The target was a cystatin domain-containing protein from Pyroglyphidae.

Target sequence: MSKPKQQDDHSKVGPICGGIAPESAEIDPNVREMVKKFQPKVEQKFGRKFQRFEPIKIRTQLVAGTNYFVKCHIGGDDYVHLRIYEPLPCMSKQPELIAIHPEMKKLNDPLDYFE

Starting antibody Fv, numbered sequentially along each chain: VH: EVQLQQSGADLVKPGASVKLSCTASGFTITKFLIHWVKQRPEQGLEWIGRILPEANYIKYDPKFQGKATITTDTSSNTAYLQLSSLTSEDTAVYYCASLGKDTAYGMAYWGQGTSVTVSS VL: DIQMTQSPASLSASVGETVTITCRASGNIYHRLAWYQQKQGKSPQLLVYSASSLADGVPSRFSGSGSGTQYSLKINSLQPEDFGSYYCQHLNTLLSTFGGGTKLEIK

Folding the sequences together gives this model.
């Protein structure tokens, strides 16, 4: 069960409109670029610079916009899981990093819903 | 149990308007995209548009811009499709449909359809 | 903006055969595709969501596959109850488009 979560004071995150899709390694180039823009905020959360920040797996969920659950490779055997909300164009809002999973992840850790 | 119950068949004259209803039970429509779909006799499915009631976000296929108006009444848990300036091309069965909370990119729930016949 | 081209428009096959129905999108749709079965006089029923996930209650002889612009629905060991019409649908946050449909006749 997934629903918008208020984090970083963005209460306008859209409602749940459907389920979360299975994992896919095929990532829209525009979505990849969007995710990469959050690298500084993720580095700040973990207190380190990353050797790379490469989205490799994604799950998507239709809401009023799209929720993205993203696995990013950051170097070696280390991965991070992110949740990003992209609002509908008509809402005149920018994509928002909703959550950063606090645990460092491995390649085979499942990309599940987290708050 | 989730159900989408649609209004009964309509026989209407050319030039008139008709308003079709789709009432949900087993869930509250404010959280779900409600889609409308047209099927002319012996023809395929055509997407008309959809609404997300909570955000009042409505999107139409360009072919139906100006023909169709989608609205909702959250107090009655009902979505509506109004068709204006009816012609024989509007004779069809009209479905409402919704995604399920456990399915992604697929409409799990469909109404039974409403037949609209535009008499000549 | 995405156009869906479904083929074949009609198909005749015998019980026990395996058939494949194809949808081609005009651009990458990233698995945002569903398959539906429609019996005459009835509402469409969801078979596959997210390109390859089988909906609840759908027999395992149905399967969806594909990526990018090309997607397929396969029906193994065709049964008499499988005749009817089949449609693909692309869904995203902006628009949705159905394929033209495939009429499957059992013979």

All structures and binding effects described here came from computation rather than experiment.

The first candidate combined VH Tyr105His + VL Ser53Phe. VH Tyr105, in CDR-H3, lay against target Ala21 and Leu62 and hydrogen-bonded to Thr60, while VL Ser53 grazed target Pro22. For this pair, the model expected binding to fall sharply from that of the template, the best design so far. No reliable pose emerged. The smaller histidine may have covered Leu62 poorly, but the substitutions were not tested separately.

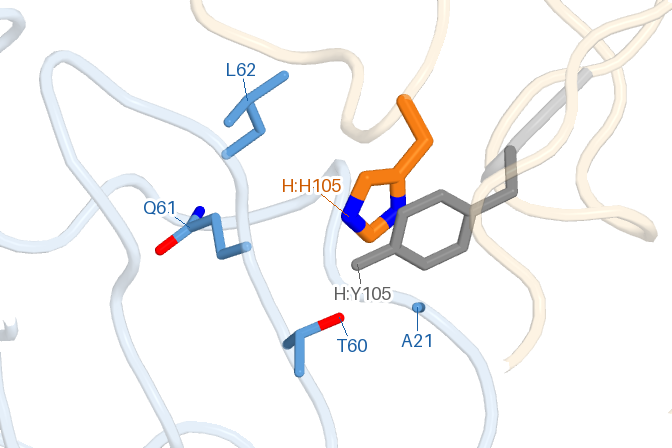
VH Tyr105His near target Ala21, Thr60 and Leu62, with the old side chain gray, the new one orange and target residues blue. Only one of the repeated predictions is pictured each time, with dashes for its possible hydrogen bonds; the text counts only contacts that most of the models share.

In VL Ser50Arg + Leu94Ile, the original residues rested on target Pro22 and Pro89, respectively. Once these substitutions were made, the predicted interaction was severely undermined. The complex could not be modelled with confidence; a long, charged arginine or a β-branched isoleucine may have fitted badly against its proline.

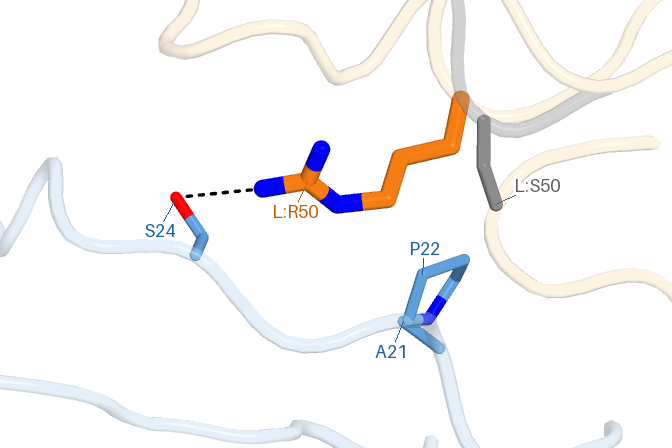
VL Ser50Arg near target Ala21, Pro22 and Ser24.

VH Tyr105Phe + VL Ser50Asp revisited the contacts with target Ala21, Thr60 and Leu62 and with Pro22. For this variant, computed affinity dropped far below the template's, and the pose was uncertain. Phenylalanine lacks a hydroxyl to offer Thr60, and aspartate would put a charge beside a nonpolar ring; either could have been responsible.

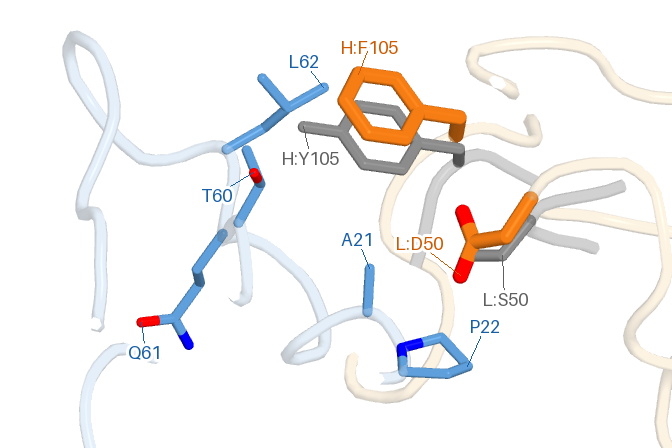
VH Tyr105Phe + VL Ser50Asp near target Pro22, Thr60 and Leu62.

VH Leu33Phe + VL Tyr30Asn replaced a leucine touching target Cys17 and a tyrosine lying across target Glu26 and Asp28. The binder was expected to bind less tightly. VH Phe33 still met Cys17, and VL Asn30 hydrogen-bonded to target Ser24 and the Glu26 backbone. VL Arg32 gained a salt bridge to target Asp28, and the VL Gly68 backbone a hydrogen bond to Glu26. These polar gains apparently did not offset the lost ring or the added bulk at Cys17.

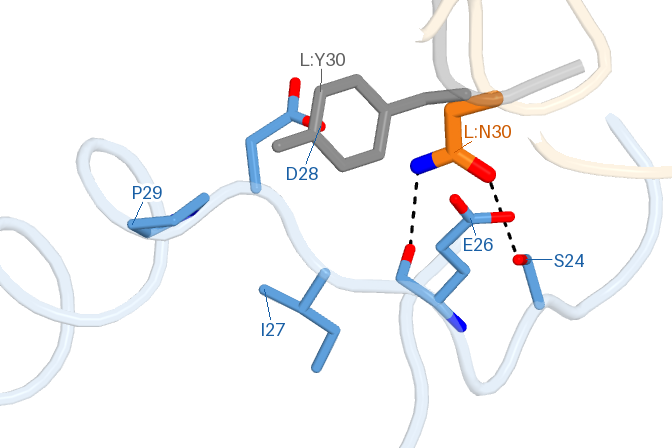
VL Tyr30Asn near target Ser24, Glu26 and Asp28.

The next candidate was VH Glu54Ile + Lys101Ser + Asp102Gly + Thr103Ile. Glu54 contacted target Pro15; Lys101 and Thr103 formed backbone-to-backbone hydrogen bonds with target Gly19, which Asp102 brushed. The result was a much looser predicted binder, with no dependable pose. Backbone bonds need a precise loop shape, which three adjacent substitutions may have disturbed.

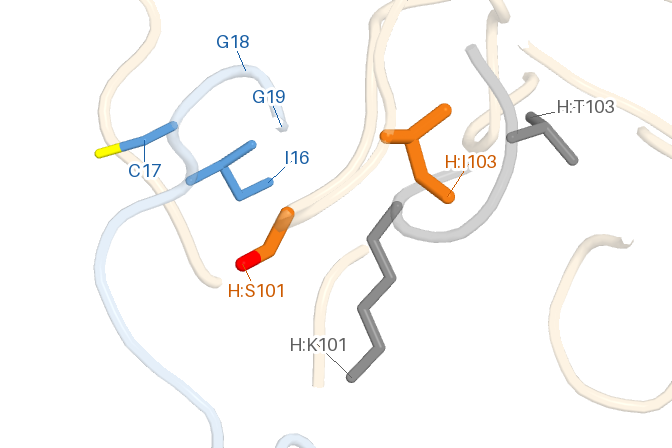
VH Lys101Ser + Thr103Ile near target Cys17, Gly18 and Gly19.

VH Glu54Ala + Lys101His + VL His31Tyr + Thr93Phe altered the same Pro15 and Gly19 contacts in VH. VL His31 had skimmed target Ser24 and Glu26, and VL Thr93 had lain against target Leu62 and Gly65. The model expected binding to fall steeply and gave no trustworthy placement. Phenylalanine may have crowded Gly65, although no single cause could be assigned.

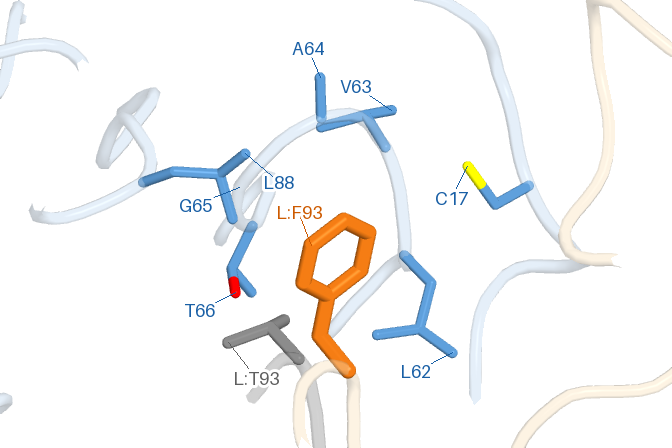
VL Thr93Phe near target Leu62, Ala64 and Gly65.

VH Tyr105Trp alone replaced the ring facing target Ala21, Thr60 and Leu62. The predicted interaction was roughly preserved, and the template was kept. Tryptophan gave up Ala21 but retained the Thr60 hydrogen bond and Leu62 packing, while the VL Gly68 backbone bonded to target Glu26. A large ring with a hydrogen-bond donor seemed to suffice here.

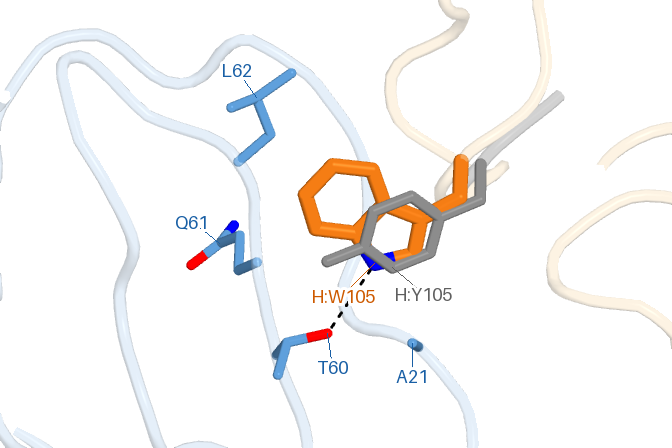
VH Tyr105Trp near target Ala21, Thr60 and Leu62.

VH Phe32Leu changed a CDR-H1 residue in marginal contact with target Ile16 and Cys17. Computed affinity stayed about level, so the template stood. The leucine made no lasting target contact, suggesting that the phenylalanine had contributed little.

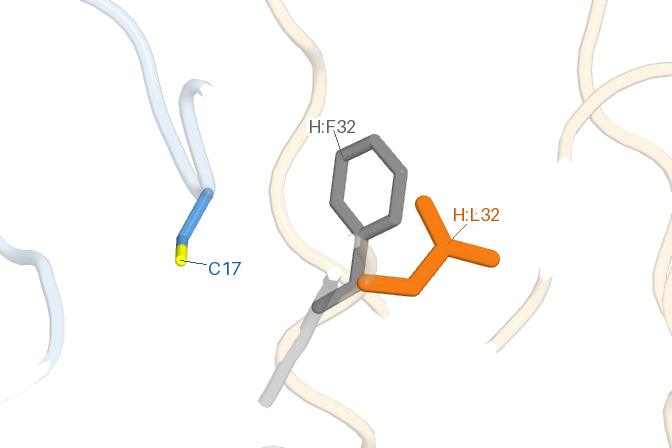
VH Phe32Leu near target Cys17.

In VH Lys31Asn + Pro53Ala + Glu54Gly + Leu99Phe, Lys31 had lightly touched target Pro15 to Cys17, and Leu99 target Cys17, Gly18 and Leu62. Glu54 had rested on target Pro15, whereas Pro53 had no persistent contact. The binder was expected to bind less tightly, and its position was unresolved. Removing proline and adding glycine may have loosened CDR-H2, though the other substitutions could also have mattered.

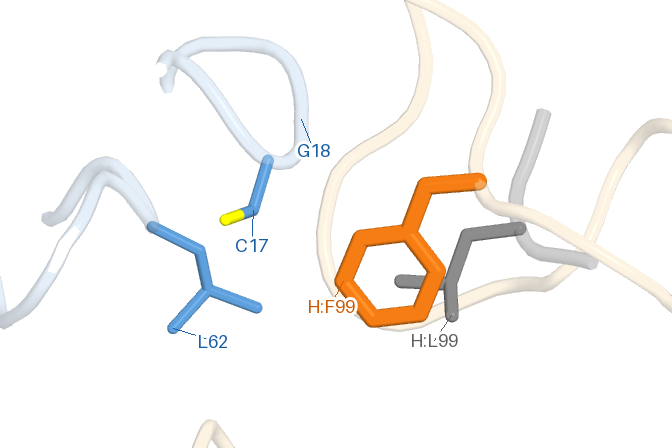
VH Leu99Phe near target Cys17, Gly18 and Leu62.

VH Ala104Gly removed a methyl group from a residue nestled against target Gly19 and Ala21. The result was a looser predicted binder without a reliable pose. Glycine probably sacrificed close packing and made the loop that paired with Gly19 more flexible.

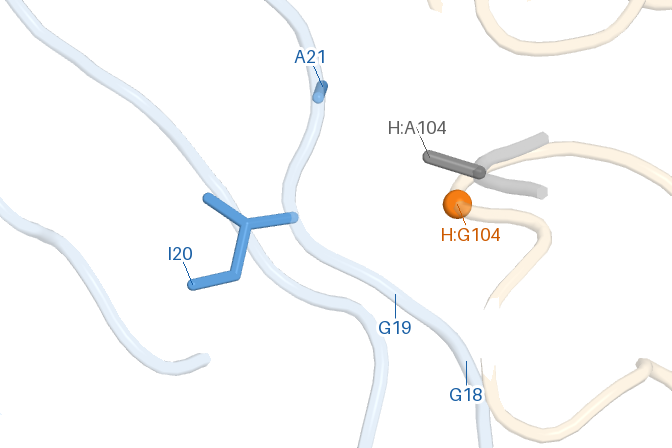
VH Ala104Gly near target Gly19, Ile20 and Ala21.

VH Leu99Met replaced the leucine that only just reached target Cys17, Gly18 and Leu62. The model expected binding to rise, and this candidate became the template. Methionine packed against Leu62, probably because its longer, unbranched side chain could extend to that hydrophobic surface.

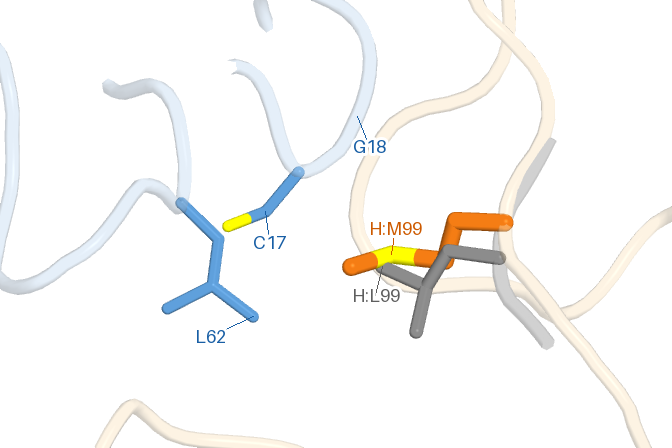
VH Leu99Met near target Cys17, Gly18 and Leu62.

VH Phe32Tyr + Leu52Tyr + Tyr105Trp + VL His31Lys followed. In the template, VH Phe32 grazed target Ile16, VH Leu52 covered Pro15, Cys17 and Ala64, VH Tyr105 engaged Ala21, Thr60 and Leu62, and VL His31 lay on Glu26. The predicted interaction was strengthened, and all four were carried forward. VH Tyr32 now packed against target Cys17, VH Tyr52 spanned Ala64 and Leu88, and the VH Lys31 backbone bonded to that of Cys17. VH Trp105 held Thr60 and Leu62, while VL Lys31 only brushed Ser24 and Glu26. Since tryptophan alone had been neutral earlier, the new tyrosine contacts were a plausible, though unisolated, source of the gain.

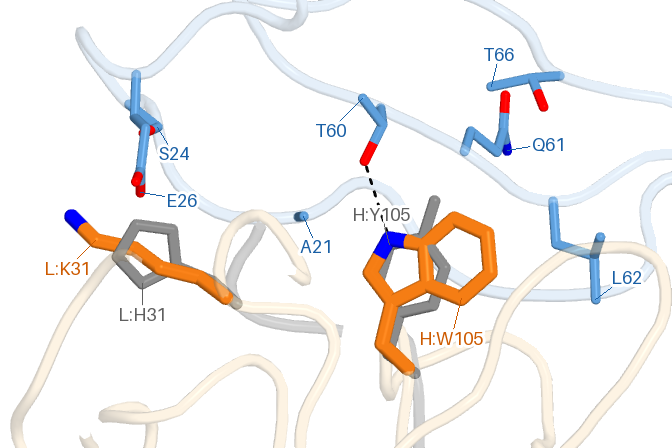
VH Tyr105Trp + VL His31Lys near target Glu26, Thr60 and Leu62.

VL Asn28Asp + Ser53Lys replaced an asparagine hydrogen-bonded to target Glu26 and a serine at the edge of Pro22. Computed affinity fell far below the template's. VL Lys53 packed against Pro22, but VL Asp28 made no stable contact, and VH Ala104 lost its packing on target Gly19. Exchanging a donor amide for a carboxylate probably turned attraction to Glu26 into repulsion.

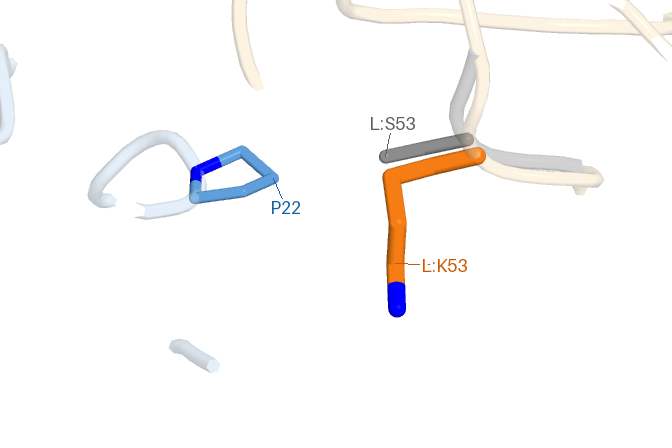
VL Ser53Lys near target Pro22.

VH Tyr52Leu + VL Lys31Thr removed the ring on target Ala64 and Leu88 and the lysine near Ser24 and Glu26. The binder was expected to bind less tightly. The leucine touched Cys17 and Ala64 but missed Leu88, the threonine hardly reached Glu26, and the VH Lys31 backbone bond to Cys17 disappeared. Shorter reach at VH position 52 or lost charge near Glu26 could explain the decline.

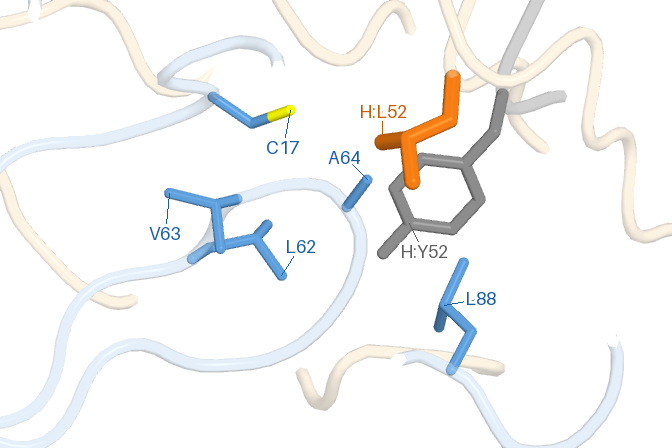
VH Tyr52Leu near target Cys17, Ala64 and Leu88.

VH Lys31Asn changed the residue whose backbone bonded to target Cys17. The result was a looser predicted binder. Asparagine merely skimmed target Pro15 to Cys17, and VH Leu33 lost Cys17, although VH Tyr52 gained Pro15. The substitution seemed to have shifted how CDR-H1 sat on this target loop.

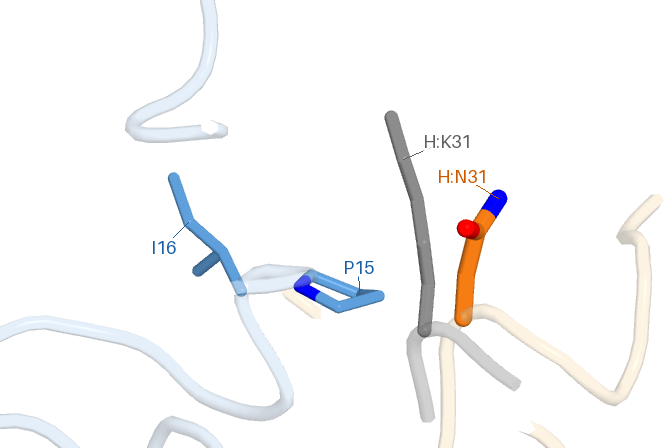
VH Lys31Asn near target Pro15 and Ile16.

In VL Thr93Ser + Leu95Tyr, both in CDR-L3, the threonine had contacted target Leu62 and the leucine had no sustained contact. The model expected binding to rise, and both substitutions were retained. VL Ser93 settled against target Gly65, VL Tyr95 still made no steady contact, and VH Tyr57 gained target Met91. The VH Lys31 backbone bond to Cys17 and VH Glu54 packing on Pro15 were lost. These contacts did not clearly explain the gain.

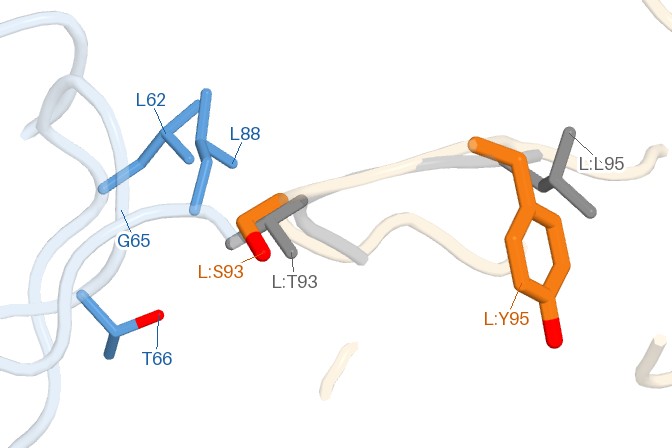
VL Thr93Ser + Leu95Tyr near target Leu62, Gly65 and Leu88.

That candidate was the best overall, with a confidently modelled interface and far stronger predicted binding than the starting antibody. It carried VH Phe32Tyr + Leu52Tyr + Leu99Met + Tyr105Trp and VL His31Lys + Thr93Ser + Leu95Tyr.

Final sequence: VH: EVQLQQSGADLVKPGASVKLSCTASGFTITKYLIHWVKQRPEQGLEWIGRIYPEANYIKYDPKFQGKATITTDTSSNTAYLQLSSLTSEDTAVYYCASMGKDTAWGMAYWGQGTSVTVSS VL: DIQMTQSPASLSASVGETVTITCRASGNIYKRLAWYQQKQGKSPQLLVYSASSLADGVPSRFSGSGSGTQYSLKINSLQPEDFGSYYCQHLNSLYSTFGGGTKLEIK

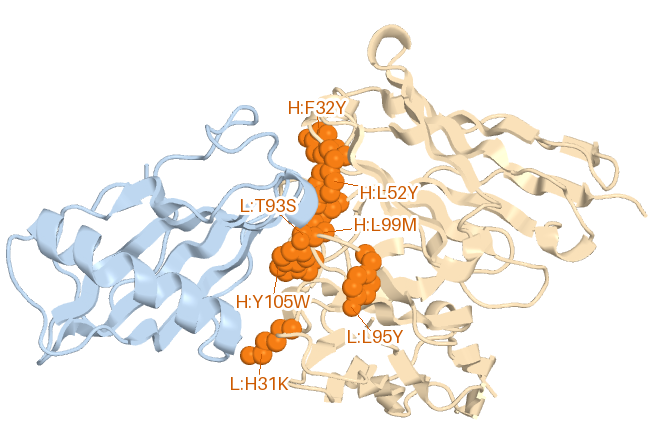
The final complex, with the target pale blue, the binder pale orange and side chains differing from the start as orange spheres.

Overall, the predictions favored an intact CDR-H3, with VH Lys101 and Thr103 backbone-paired to target Gly19 and VH Ala104 packed beside them. Target Leu62 and Thr60 were best served by methionine at VH 99 and a large hydrogen-bonding ring, tyrosine or tryptophan, at VH 105. Tyrosines at VH 52 and 57 covered target Ala64, Leu88, Cys90 and Met91, while VH Leu33 met Cys17 and VL Leu94 met Pro89. In the final model, VH Lys31 hydrogen-bonded to target His10 and VH Lys101 formed a salt bridge with Asp9. Around target Glu26, the predictions favored a neutral donor at VL 28 and an aromatic ring at VL 30, and beside Gly65 a small residue at VL 93.

They disfavored glycine at VH 104 and asparagine at VH 31. On the weaker evidence of combined substitutions, they also argued against acid facing target Glu26, charge at VL 50, bulk at VL 93 and extensive changes to the loop that paired with Gly19.